# Side-chain swaps in a minibinder against thioredoxin

The target is thioredoxin from Bacteroidales: MKLLKPIISLLFILLTSSMSAQLKINKQDFLKKVWNFETHKNELVLNSDLPVILDFYADWCGPCRMLAPELEALQREYNGRILIYKVNVDEERELAAIFNARSLPTIFFLPTEGSPTYMMGYRTRAELKQIVDNVLLSKPRIQQ

The starting minibinder is: QEDEIYKLDFNKPDRSEEEVRGFYAGQRILNRMFENPDDLEFQEEQLKEFKKVAKKYADDPEFKEHYEQAKEIVKEAKERQ

Every structure and outcome here comes from a computational prediction, and nothing has been measured in a lab.

## D14N/E17D/Q27A/E76K

With D14N/E17D/Q27A/E76K, predicted affinity is lower, so the starting design remains the baseline, the best design so far. The swaps neutralize a binder loop residue, shorten two side chains in helix 1 and reverse a charge in helix 3. Neither design is placed reliably on the target, so contacts cannot explain the drop.

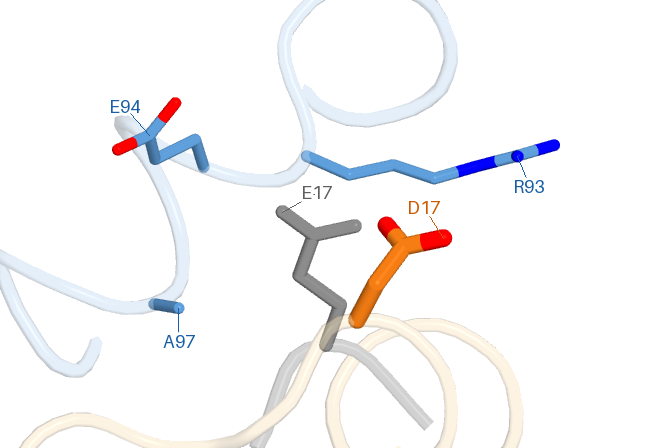
E17D near target R93, E94 and A97, with the old side chain gray, the new one orange and target residues blue. Dashes in these pictures mark polar contacts in a single prediction; some don't hold up in repeat predictions, and the text doesn't count them.

## I5L/N31D

I5L/N31D is expected to be a stronger binder and becomes the baseline. The model now finds a definite placement: loop residue L5 rests against target F109, M119 and I131, while D31 in helix 1 grazes target W60 through P63. Leucine plausibly suits that nonpolar patch, but neither swap is tested alone.

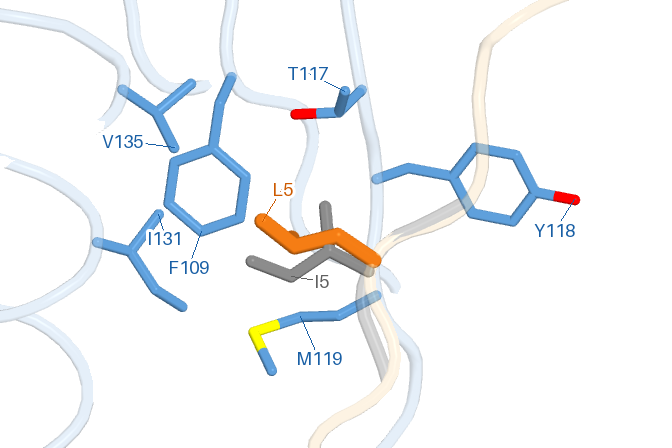
I5L among target F109, M119 and I131.

## D3Y/E62K

The modelled interaction gets weaker with D3Y/E62K, and the baseline stays. Loop residue D3 gives up a salt bridge to target R123, which tyrosine only brushes. In helix 3, E62 loses its salt bridge to target R102, and the lysine lies against target S103. Losing both charge pairs probably outweighs relieving the repulsion between D3 and target E127.

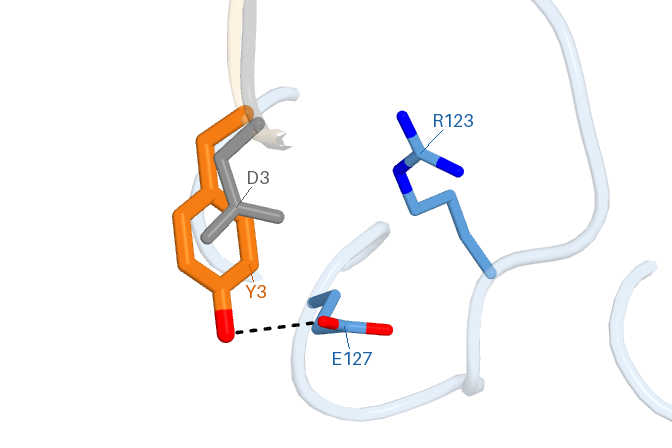
D3Y beside target R123 and E127.

## V20L

V20L is predicted to bind more tightly and is carried forward. Both side chains reach from helix 1 to target A96, A97 and R102, so the longer leucine may simply fill the space over the small alanines better. Elsewhere, binder D31 gains a hydrogen bond to the target G62 backbone, although binder R21 loses its bonds to target V89 and D90.

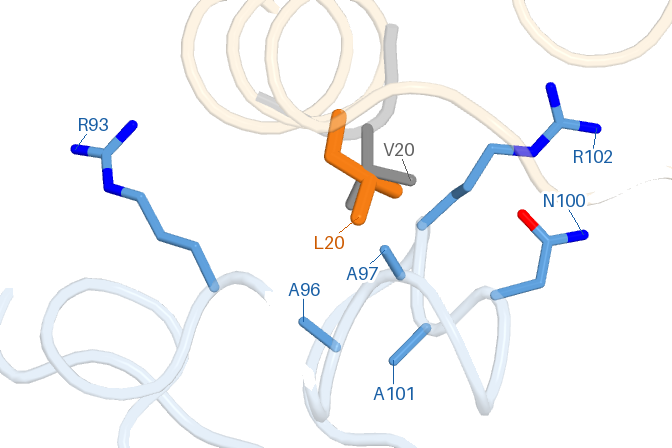
V20L facing target A96, A97 and R102.

## L5F/L8F/Y24K/E35M

Predicted affinity is far lower for L5F/L8F/Y24K/E35M, which is discarded. In the baseline, loop residue L8 nestles among target F99, F108, P116 and Y118. From helix 1, Y24 meets target W60, V89 and L104, and E35 pairs with target R65. The variant has no reliable placement. Crowding by the phenylalanines, loss of the tyrosine ring or loss of the salt bridge could each contribute.

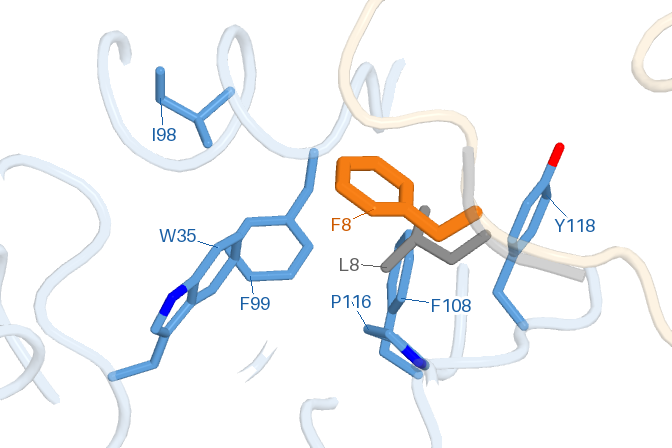
L8F among target F99, F108, P116 and Y118.

## N11D/F23L

By the model, N11D/F23L is more likely to bind, and it becomes the baseline. Loop position 11 goes from skimming target N42 to having no stable partner, while L23 in helix 1 leans on target R102 as phenylalanine did. Binder Y24 and D60 both lose contact with that arginine. These contacts do not explain the gain.

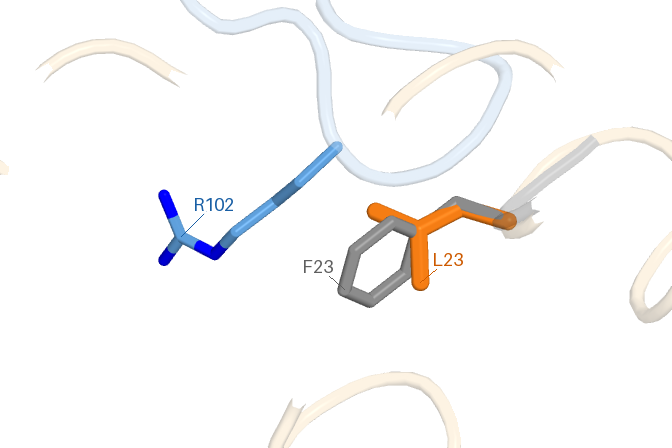
F23L next to target R102.

## L8R/L20Y/R28E/D31E

L8R/L20Y/R28E/D31E is expected to be a much weaker binder and is not kept. The model can no longer settle on a placement. Arginine puts a charge where L8 had nonpolar neighbors, a likely penalty, and tyrosine may be too bulky against target A96 and A97. Binder R28's contact with target W60 and D31's hydrogen bond are also at stake.

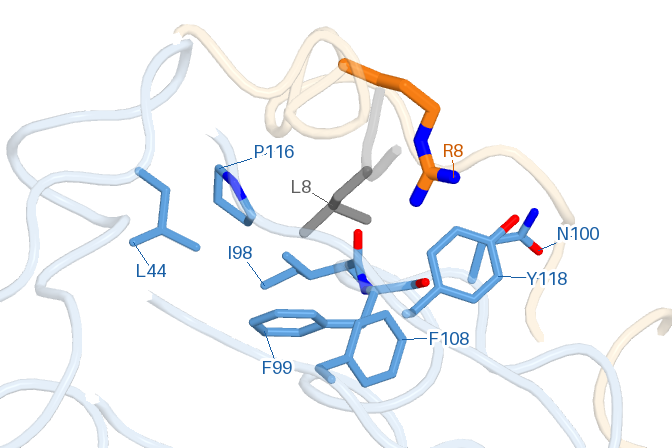
L8R, laid onto the earlier design's pose, among target F99, F108, P116 and Y118.

## L5I/F10L/L20V/D31N

L5I/F10L/L20V/D31N is predicted to bind more weakly, leaving the baseline in place. Binder position 5 loses target F109 and Y118, and position 20 loses target A96. Loop position 10 still reaches target W35 and L44, and N31 adds a hydrogen bond to the target W60 backbone. Undoing V20L, which helped on its own, probably accounts for some of the loss.

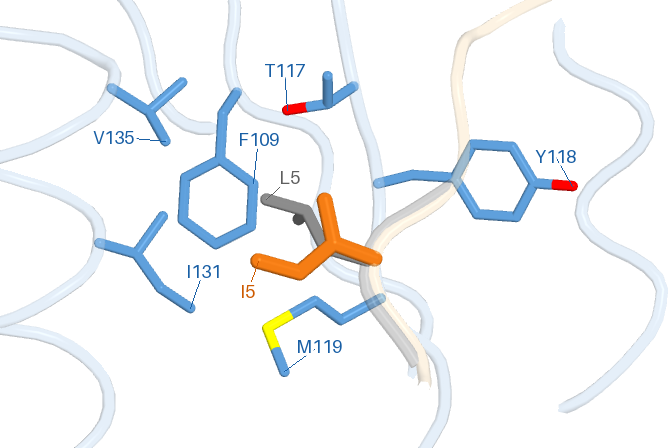
L5I near target F109, T117, Y118 and M119.

## L20M/R28E

Predicted affinity is about the same with L20M/R28E, so the baseline is retained. Methionine keeps target A97 and trades target A96 for N100 and A101. Position 28 in helix 1 touches target W60 with either charge. Unless the effects cancel, both swaps are tolerated, which suggests that R28E did not drive the large loss with L8R/L20Y/R28E/D31E.

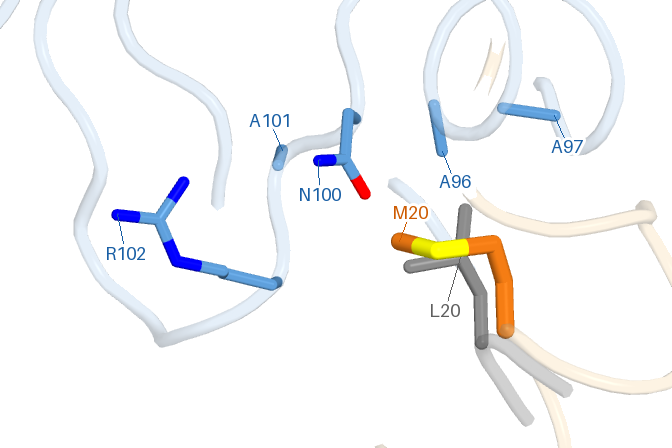
L20M beside target A96, A97, N100 and A101.

## P13N/D14K/R21D/Q27L

The modelled interaction gets stronger with P13N/D14K/R21D/Q27L, and all four swaps enter the baseline. In helix 1, R21 sat near the like charge of target R93; D21 forms a salt bridge with it, and binder E17 now does too. In the loop, N13's backbone hydrogen-bonds to target N100, which K14 only grazes. L27 keeps target W60 but gives up a hydrogen bond to the target L104 backbone. Turning repulsion into attraction is an appealing explanation, though no variant isolates it.

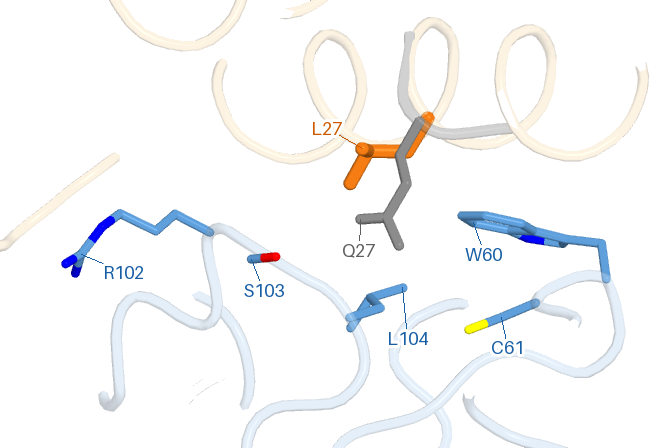
Q27L near target W60 and L104.

## L8Y/L20H/R28W/D31V

L8Y/L20H/R28W/D31V is far less likely to bind, by the model, and is dropped. No dependable placement remains. Two leucines on nonpolar target surfaces become larger, more polar rings, tryptophan adds bulk beside target W60, and valine's side chain cannot hydrogen-bond to target G62. Any of these could disrupt the fit.

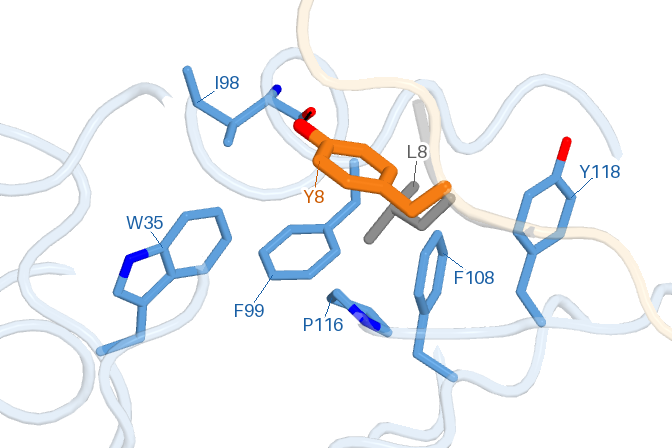
L8Y among target F99, F108, P116 and Y118.

## R15L/R28K

For R15L/R28K, predicted affinity is lower, and the baseline holds. Loop residue R15 hydrogen-bonds to target N100 and lies against target R102. Leucine keeps both neighbors and removes the like charge, but bonds to N100 through its backbone. K28 still meets target W60. The loss may reflect R15's missing side-chain hydrogen bond, though the contacts change little.

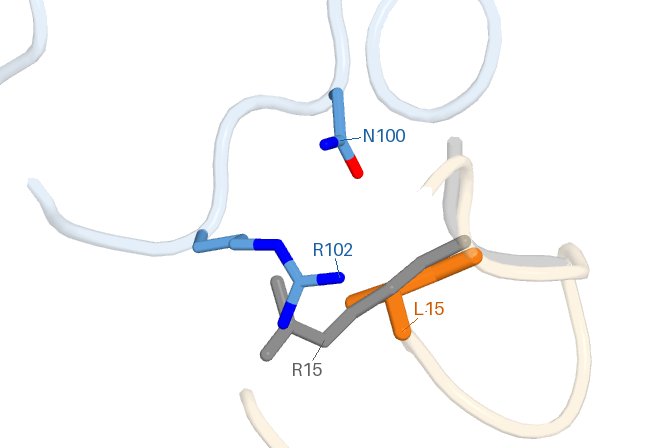
R15L beside target N100 and R102.

## N13S/E62N

N13S/E62N is predicted to bind much more weakly and is set aside. S13 preserves the backbone hydrogen bond to target N100, whereas neutral N62 touches target R102 without a salt bridge. Binder Y6 also loses target M120, and R15 loses target R102. The missing charge pair is the likeliest cause, consistent with the drop for D3Y/E62K.

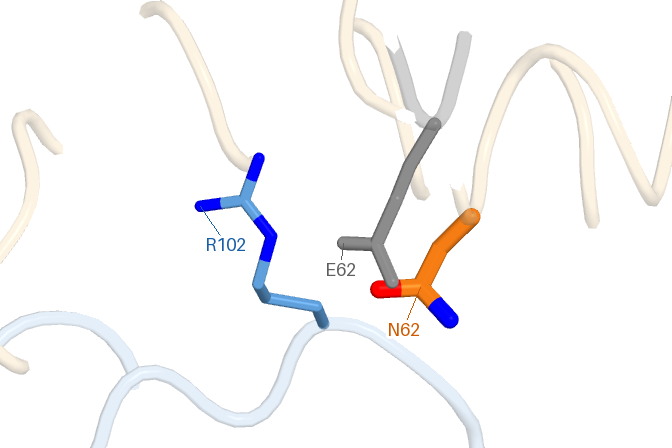
E62N next to target R102.

## L8V/E17L

L8V/E17L is expected to be a weaker binder, so the baseline is unchanged. Valine maintains the backbone hydrogen bond with target P116 but no longer reaches target F99. L17 still touches target R93 but cannot form a salt bridge. Shallower packing and lost attraction are both plausible costs.

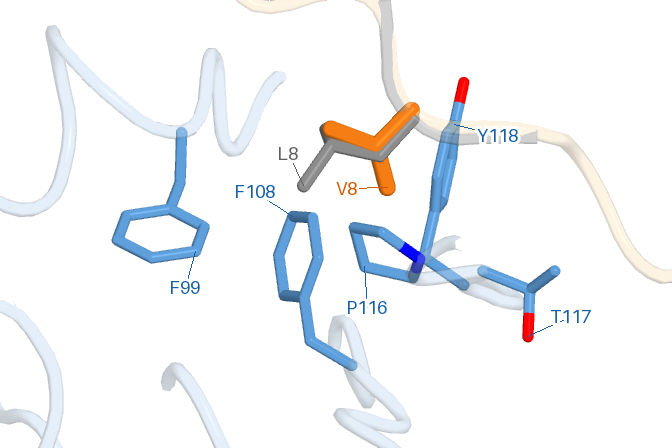
L8V among target F99, F108, P116 and Y118.

## F10I/R15E

With F10I/R15E, the modelled interaction gets weaker, and neither swap is kept. Isoleucine retains target W35 but loses target L44 and I98. E15 replaces repulsion with a salt bridge to target R102, while giving up the hydrogen bond to target N100. The new charge pair apparently cannot make up for those losses.

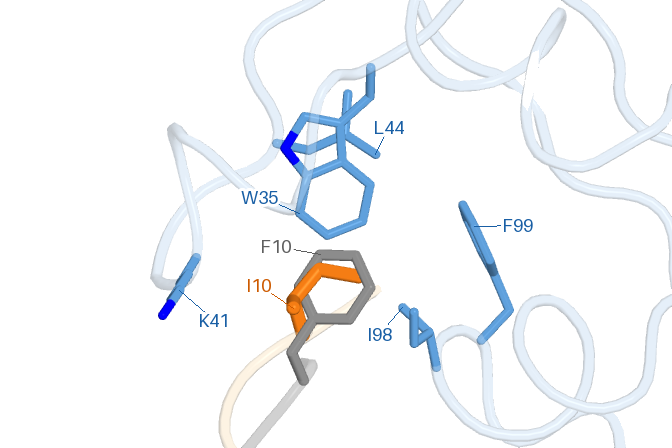
F10I near target W35, L44 and I98.

## E18Q/Y24I

Predicted affinity falls sharply with E18Q/Y24I, and the baseline stands. In helix 1, E18 only brushed target R93, and Q18 has no stable partner. I24 still meets target W60, V89 and L104 but lacks tyrosine's hydrogen bond to the target A101 backbone. Binder E17 also loses its salt bridge to target R93. Since position 18 is peripheral, Y24I is the likelier cause.

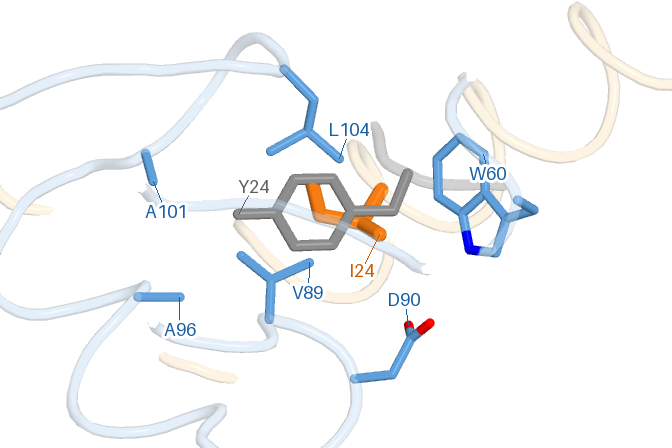
Y24I among target W60, V89, A101 and L104.

## F10Y/L20V

By the model, F10Y/L20V is much less likely to bind, and it is not carried forward. Y10 loses target I98, perhaps because its hydroxyl suits this nonpolar patch poorly. V20 still touches target A96 and A97, but valine has already fared worse than leucine here. Binder R15 also parts from target R102, and Y24 from target W60, suggesting a wider shift.

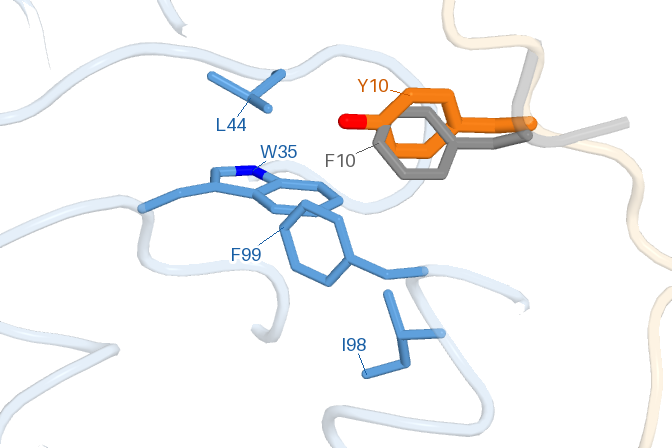
F10Y beside target W35, L44 and I98.

## L27Q/D31S

L27Q/D31S is predicted to bind more weakly, so the baseline remains. Q27 keeps target W60 and adds hydrogen bonds to the target backbone at R102 and L104. S31 bonds to the target W60 backbone, giving up target C61 and G62. Polar groups must shed water to form such bonds, which may be why adding them brings no net benefit.

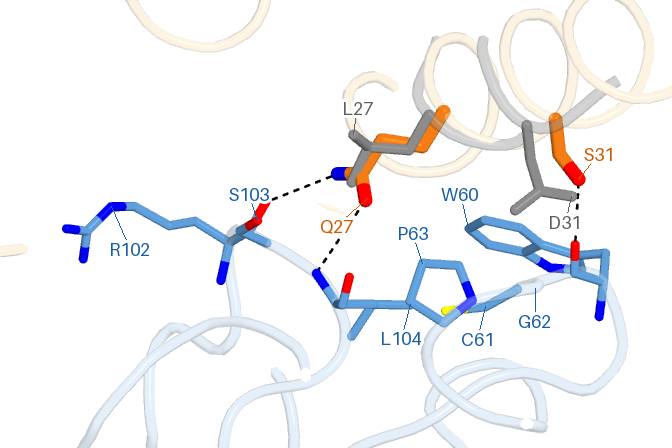
L27Q and D31S near target W60, C61, G62, R102 and L104.

## The final design

The best design is the P13N/D14K/R21D/Q27L variant, which also inherits I5L/N31D, V20L and N11D/F23L. Its predicted affinity is far higher than that of the start, and its interface is modelled with confidence.

Its sequence is: QEDELYKLDFDKNKRSEEELDGLYAGLRILDRMFENPDDLEFQEEQLKEFKKVAKKYADDPEFKEHYEQAKEIVKEAKERQ

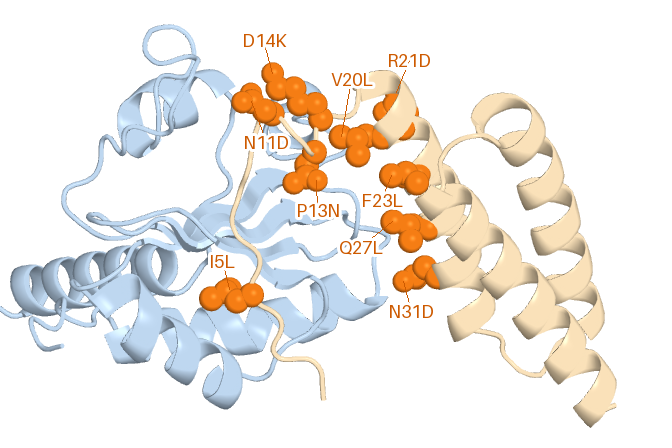
The whole final complex, with the target pale blue, the binder pale orange and side chains that differ from the start as orange spheres.

## What this target wants from a binder

The predictions favor a binder loop that combines backbone pairing with nonpolar side chains. Binder Y6 and L8 hydrogen-bond to the backbone of target Y118 and P116, respectively. L5 covers target F109 and I131, L8 reaches target F99 and F108, and F10 spans target W35, L44 and I98.

Along helix 1, they favor a medium-sized nonpolar residue at position 20, where leucine over valine is the only preference tested alone. Y24 supplies both a ring and a hydrogen bond to target A101, L27 lies against target W60, and D31 bonds to target G62. Acidic side chains suit two target arginines: E17 and D21 pair with target R93, and E62 with target R102.

Although the evidence comes from combined swaps, the predictions argue against charged, aromatic or shorter residues at binder position 8, rings at 20, replacing F10 or Y24, and removing the negative charge at 62. They also discourage giving up nonpolar packing for an extra salt bridge or hydrogen bond.